# Side-chain changes in a minibinder against a DUF192 protein

The target is a DUF192 domain-containing protein from Actinomycetota.

Target sequence: MSSSESSGNWLVLEGRVLATLEIVTNRRDRRRGLLGRDRVEGAMLLQPAKSVHTFGMRFAIDVAHLDADGTVLRLTTMKPNRLGAFVLRSCSVIETEAGAFARWGVVEGDRLEIR

Starting binder: MSEKKKELRDLIKELLKEVKKYIPSLSEESYKFLLKEADNEELSLEERINRFLSLVSIAEQSGEIPVEKYKKSFEEIINS

Here is the predicted structure of the unmutated complex.
């Protein structure tokens, strides 16, 4: 049985499921993030993380910095080959398809849940 | 440009060189772009601090860059 079954988590806002969520905690996978993928399916949570970059990526992504309670500290859309901002209070980062947070109605201050 | 800004600009460039060496997805073109951004005299001290801290975070994730000396130099610049 493949390890793909370990991706059974969901990103939730106020009871509404926004996306499937892949949780990434080891250093190698956090460093890689979405690099090497052809497209984004669902979302990826990098934990811990205070900054991300898009070096070597071919498409833009949406990035959310979360505090320990899942509150959105900062939202941005990052172009490829950029260094992201450092967010001191960030405990994790969500990476997803560019434009997704706007489509989902997610704004800074919202509390996202991982289920 | 203030002395702290100049020192931090130079520290950022030193760390970028190490990041380029150990993070293969950072292309030569992107590296040159980041160096040019570091030379932008309009960046505030706060913006330079944020950029430095972001680079340290990225460098720490690599596991191959000895970031402690850069952190020490940063503290010396900020506390001078």
């Amino acid at each position: 049985m493949s390890s793909s079954e370990s991706s059974g988590n969901w990103l939730v806002l106020e009871g509404r499921v926004l996306a499937t969520l892949e949780i990434v905690t080891n250093r190698r996978d956090r460093r890689r993030g979405l690099l090497g993928r052809d497209r984004v399916e669902g979302a990826m949570l990098l934990q811990p993380a205070k900054s991300v970059h898009t070096f070597g990526m071919r498409f833009a992504i949406d990035v959310a910095h979360l505090d320990a309670d899942g509150t959105v500290l900062r939202l941005t859309t990052m172009k490829p080959n950029r260094l992201g901002a450092f967010v001191l209070r960030s405990c994790s980062v969500i990476e997803t398809e560019a434009g997704a947070f706007a489509r989902w109605g997610v704004v800074e201050g919202d509390r996202l849940e991982i289920r | 440009m203030s002395e702290k800004k100049k020192e931090l600009r130079d520290l950022i460039k030193e760390l970028l060189k190490e990041v380029k060496k150990y993070i293969p997805s950072l292309s030569e073109e992107s590296y040159k772009f980041l160096l040019k951004e570091a030379d932008n005299e309009e960046l505030s001290l706060e913006e330079r601090i944020n950029r430095f801290l972001s680079l340290v975070s990225i460098a720490e994730q690599s596991g191959e860059i000895p970031v402690e000396k850069y952190k020490k130099s940063f503290e010396e610049i900020i506390n001078s």

The structures here were computed, so every effect on binding is a prediction rather than a measurement.

## Helix 3 along the target's F86 and R31

The first variant changed N to Q at position 50 and S to I at position 62, and its predicted affinity was lower than the starting design's. The binder's N50 had rested against the target's F86 and hydrogen-bonded to its backbone, whereas the longer Q only grazed it. I62 kept a backbone hydrogen bond to the target's R31 and added side-chain contact there. The lost bond at F86 may have outweighed this and other new packing. The starting design remained the template.

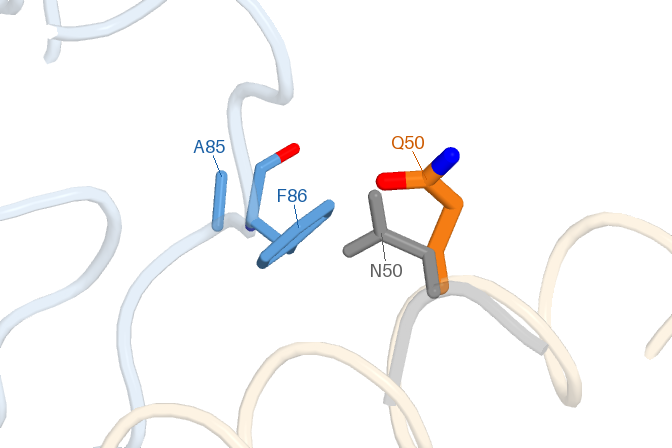
N to Q at position 50 beside target A85 and F86, with the old side chain gray, the new one orange and target residues blue. Each close-up shows one of several predicted models, with close polar atoms joined by dashes; some don't hold up in repeat predictions, and the text doesn't count them.

S to T at position 54, with S to D at position 62, was predicted to be strongly deleterious. The model could not place this binder reliably. In the template, S54 sat against the target's L83 and F86 and hydrogen-bonded to its S51 and G84 backbone. Threonine's extra methyl might not fit such a snug site, though D62 could also have been responsible.

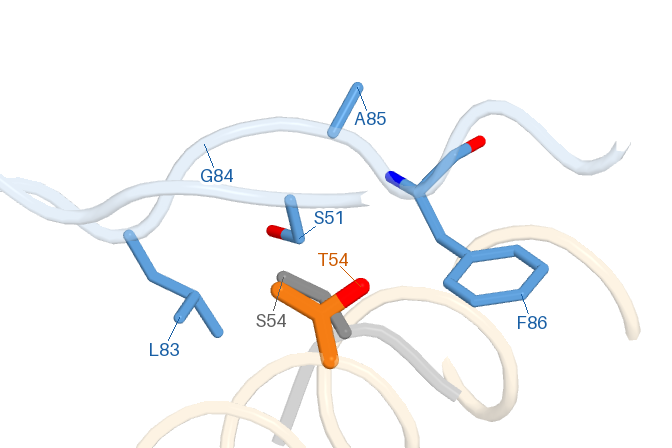
S to T at position 54, overlaid on the template's pose, with target S51, L83, G84, A85 and F86.

Changing S to H at position 57 and S to Y at position 62 greatly underperformed in silico. The two serines had touched the target's F86 and R31, respectively. With rings at both positions, no dependable pose emerged, so neither change could be judged separately.

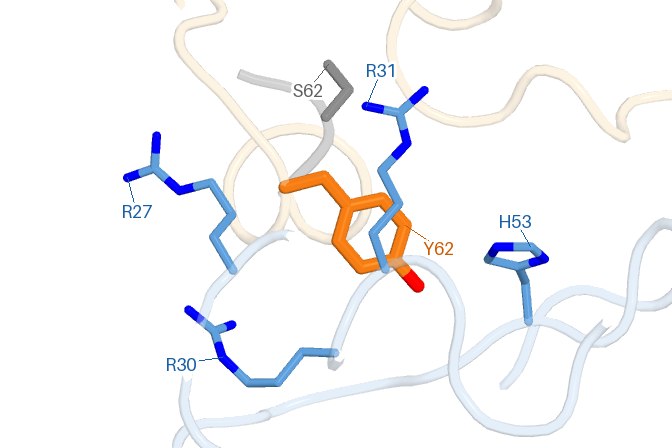
S to Y at position 62, near target R27, R30, R31 and H53.

The next variant carried N to E at position 50 and P to E at position 66, and was predicted to weaken binding sharply. E50 formed a salt bridge with the target's R74 but gave up both the packing and the backbone hydrogen bond at F86. Loop position 66 made no lasting contact either way. As with Q50, leaving F86 accompanied a worse result, suggesting that the short asparagine amide suited this spot.

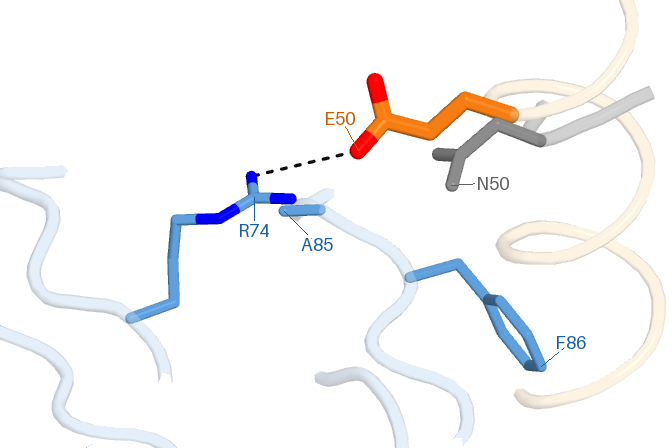
N to E at position 50, with target R74, A85 and F86.

## Around the target's F55 and N81

Predicted affinity was far lower with S to G at position 30 and S to E at position 57. The binding mode became uncertain. The binder's S30, in helix 2, had touched the target's N81. Glycine removes that side chain and tends to destabilize helices, while E57 would put a charge beside the target's F86 ring. Either could have hurt.

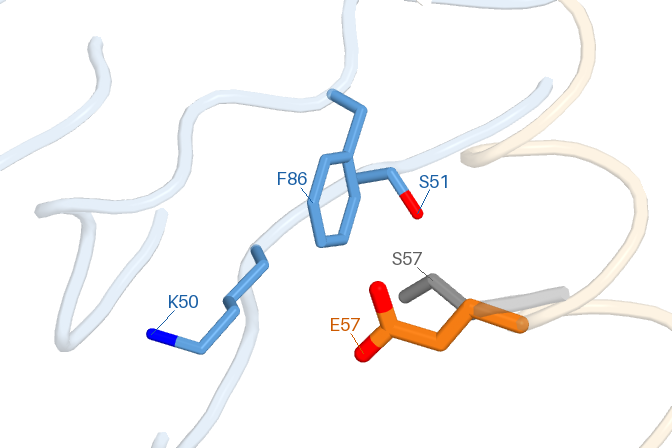
S to E at position 57, with target K50, S51 and F86.

L to F at position 26, together with S to T at position 27, was predicted to be beneficial. Both lie in the loop before helix 2. F26 stayed against the target's F55, now offering an aromatic partner, and T27 hydrogen-bonded to the target's N81, where serine had made no persistent contact. The binder's E29 also engaged N81 and its S30 reached F55, although S25 lost a hydrogen bond to the F55 backbone. The loop seemed to fit better overall, and both changes entered the template.

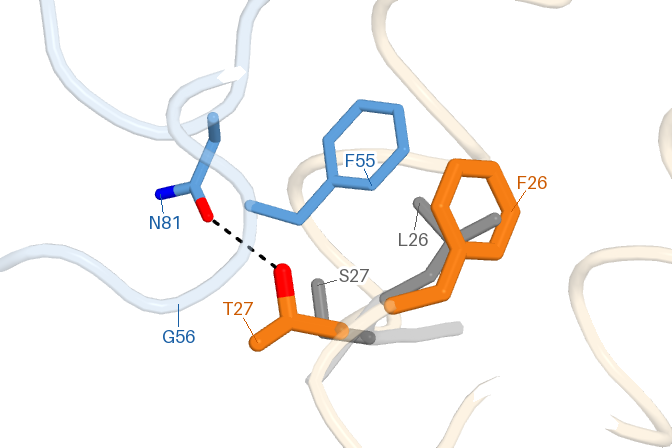
L to F at position 26 and S to T at position 27, with target F55, G56 and N81.

A variant with S to Y at position 30 and S to A at position 57 was predicted to be severely damaging. It yielded no trustworthy complex. In the new template, S30 touched the target's F55 and hydrogen-bonded to N81, a niche that tyrosine might overfill. Alanine also removed the hydroxyl from S57, which in that model hydrogen-bonded to the target's S51.

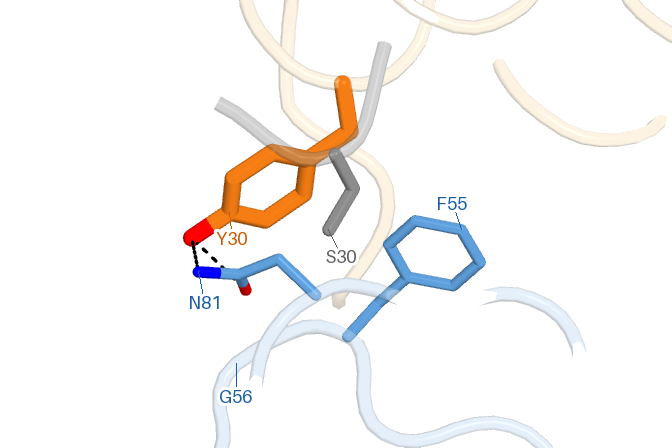
S to Y at position 30, with target F55, G56 and N81.

## The target's L83–F86 loop and arginine patch

R to K at position 51, paired with Q to K at position 61, underperformed the template by a wide margin in silico. Its placement was unresolved. The binder's R51 had lain against the target's L83 and hydrogen-bonded to the backbone of L83 and G84. Lysine keeps the charge but lacks the broad guanidinium group suited to such bridging. K61 may also have been repelled by the target's R27 and R31, which Q61 had only brushed.

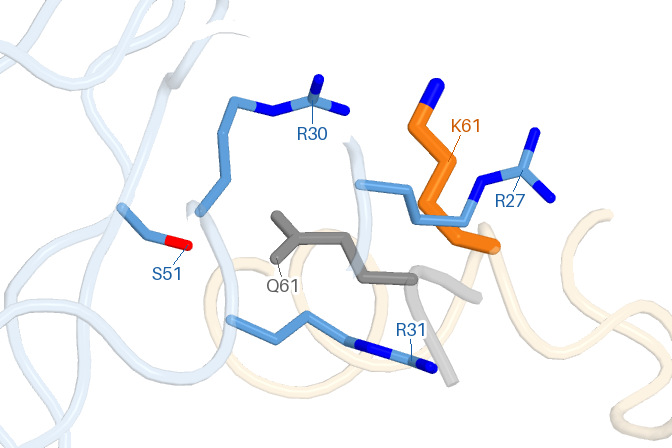
Q to K at position 61, with target R27, R30, R31 and S51.

With F to E at position 26 and Q to D at position 61, predicted affinity was much lower. Again, the model settled on no convincing arrangement. Aspartate might seem a natural partner for the target's arginines, but any benefit was invisible here. Replacing the binder's F26 with a carboxylate against the target's F55 was a plausible cause.

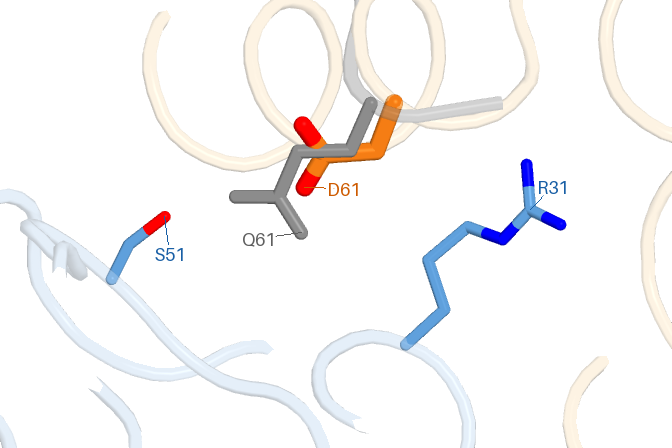
Q to D at position 61, overlaid on the template's pose, with target R31 and S51.

Changing T to A at position 27 and L to A at position 53 was predicted to be highly deleterious. A27 could not make threonine's hydrogen bond and hardly reached the target's N81. A53 still touched the target's F86, but with much less nonpolar surface than leucine offers. Both trims could have contributed.

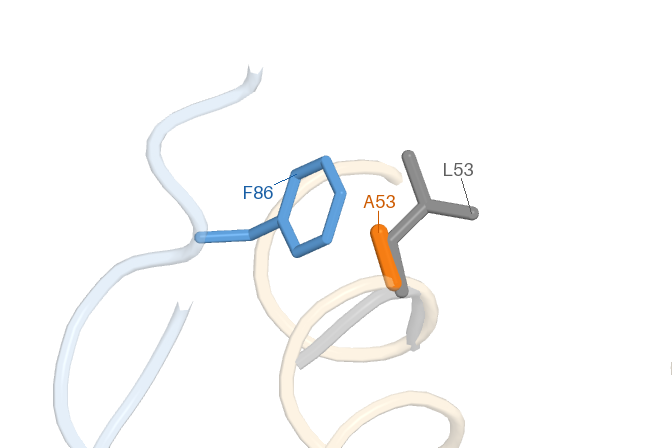
L to A at position 53, beside target F86.

## Helices 2 and 3 facing the target's loops

The combination of F to N at position 33 and S to E at position 62 was predicted to strengthen binding. The binder's F33 had leaned on the target's R82, whereas N33 hydrogen-bonded to the backbone of the target's N81. E62 retained the backbone hydrogen bond to the target's R31. Its charge may have suited that basic patch, but no salt bridge appeared, and the earlier variant with D62 had fared badly. The pair was carried forward, with the credit unassigned.

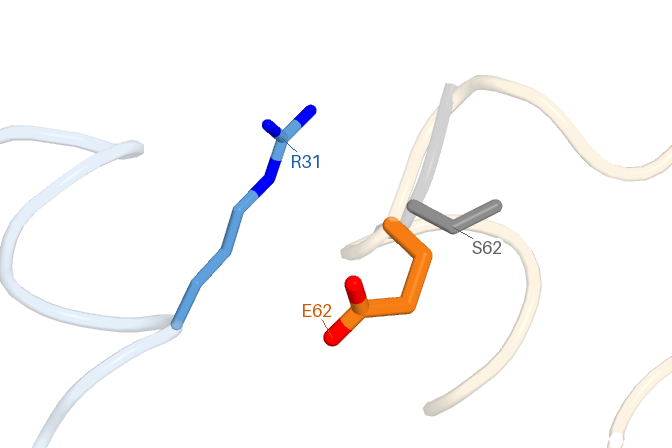
S to E at position 62, beside target R31.

S to H at position 30, plus L to Y at position 53, was predicted to be very damaging. H30 preserved serine's contacts with the target's F55 and N81, and Y53 still met F86. Their surroundings changed, however: the binder's S25 left F55, while T27 and E29 lost their contacts with N81. The bulkier residues may have displaced the loop, a cost that new contact between the binder's E64 and the target's R27 apparently did not offset.

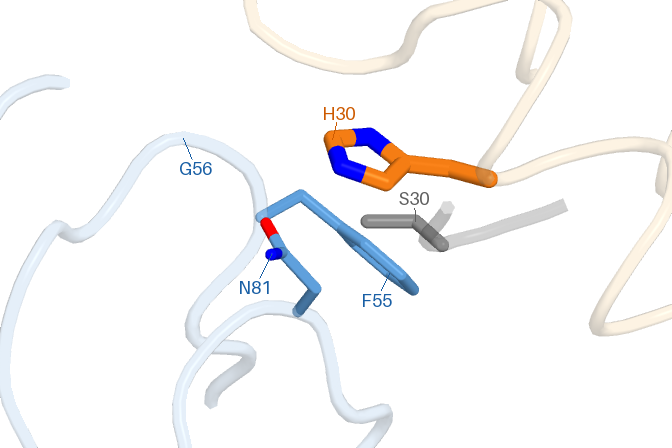
S to H at position 30, with target F55, G56 and N81.

The variant with E to Q at position 29 and I to D at position 58 had far lower predicted affinity. No credible pose was found. Q29 was a conservative change beside the target's N81. The binder's I58, however, had nestled against the target's S51, V52 and H53, so placing a charge there seemed the likelier problem.

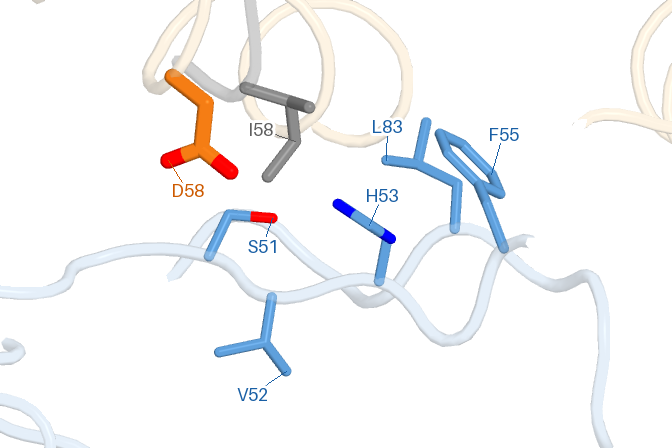
I to D at position 58, overlaid on the template's pose, with target S51, V52, H53, F55 and L83.

S to K at position 30 and I to A at position 58 were together predicted to weaken binding greatly. This complex was also too uncertain to interpret. Lysine would bring a long, charged chain into serine's niche between the target's F55 and N81, while alanine would remove most of the binder's I58 packing surface.

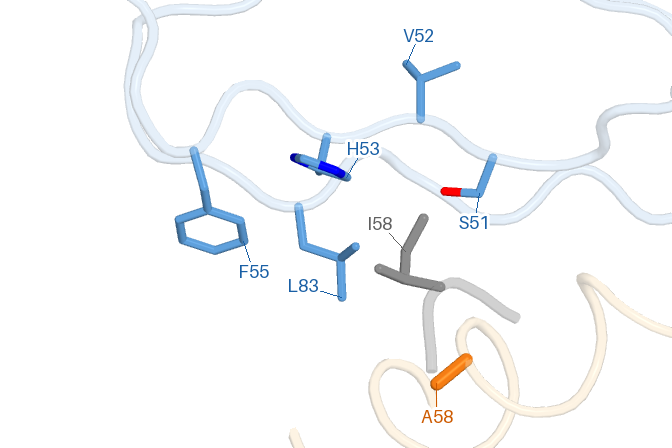
I to A at position 58, with target S51, V52, H53, F55 and L83.

Combining S to V at position 25 with L to Y at position 53 badly underperformed in silico. The binder's S25 had touched the target's F55 and shared a backbone hydrogen bond with G56, but V25 contacted the target's L35 instead. Y53 stayed on F86, while the binder's R51 lost its bond to the target's G84. Y53 had now appeared in two poor variants, making it suspect, though it was never tested alone.

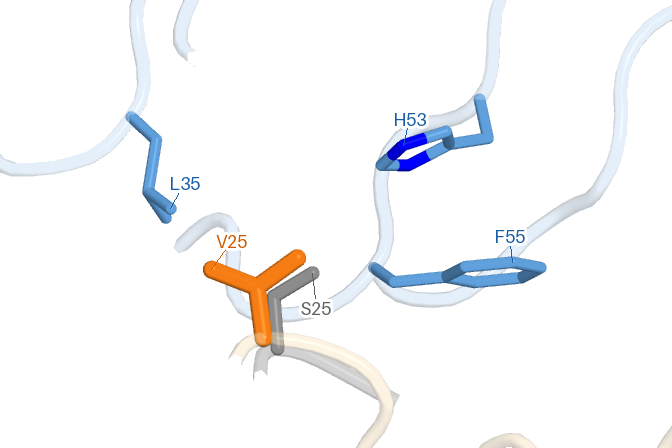
S to V at position 25, with target L35, H53 and F55.

Y to K at position 22, with S to Y at position 57, was predicted to be advantageous. Position 22, in helix 1, stayed clear of the target throughout. Where S57 had touched only the target's F86 in this template, Y57 also spread across A49, K50 and S51 and hydrogen-bonded to the K50 backbone. Its long ring and hydroxyl probably explained the gain, reaching surface that H, E and A may not have covered as well, although K22 could have contributed indirectly. Both changes were kept.

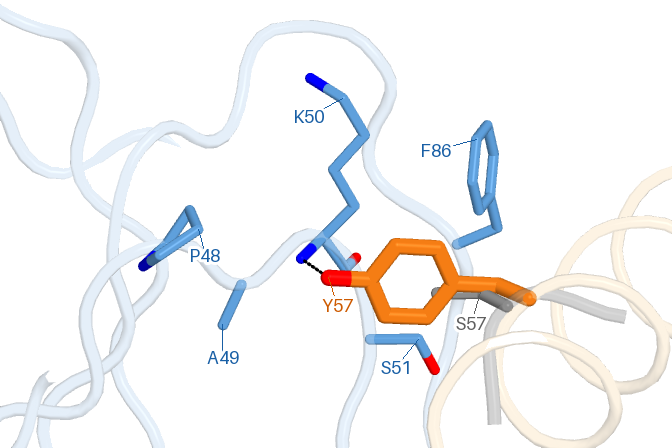
S to Y at position 57, with target P48, A49, K50, S51 and F86.

## What the predictions favor

That last variant was the best overall and far outperformed the starting design in silico, with a confidently modeled interface. It carried K22, F26, T27, N33, Y57 and E62.

Final binder: MSEKKKELRDLIKELLKEVKKKIPSFTEESYKNLLKEADNEELSLEERINRFLSLVYIAEQEGEIPVEKYKKSFEEIINS

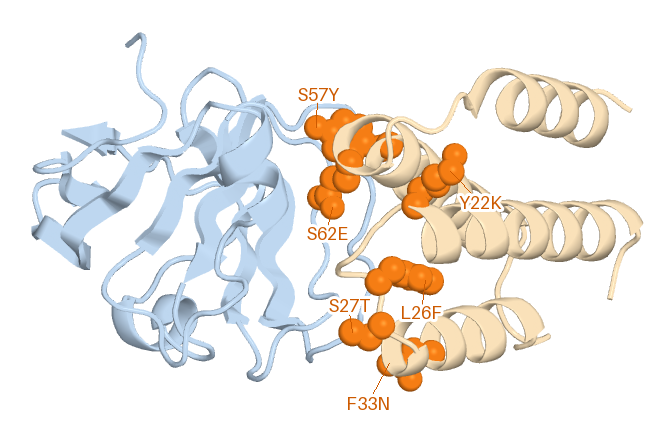
The final complex, with the target pale blue, the binder pale orange and side chains that differ from the start as orange spheres.

Every variant paired two changes, so preferences at single positions are inferences. Around the target's F55 and N81, the predictions favored an aromatic residue at binder position 26, serines at 25 and 30, and compact hydrogen-bonding side chains, T27 and N33.

Along helix 3, they favored N50, R51 and S54 bonding to the backbone of the target's L83, G84 and F86. The binder's L53 and I58 supplied aliphatic packing, and Y57 spanned from the target's F86 to its A49–S51 loop. E62 finished against the target's R31 and hydrogen-bonded to H53.

The changes to avoid were enlarging or removing the side chain at position 30, lengthening N50, resizing L53, shrinking I58, and putting acids at the nonpolar contacts of positions 26 and 58. Even S to T at position 54 and R to K at position 51 deserve caution, because the predictions favored keeping the hydrogen bonds to the target's backbone intact.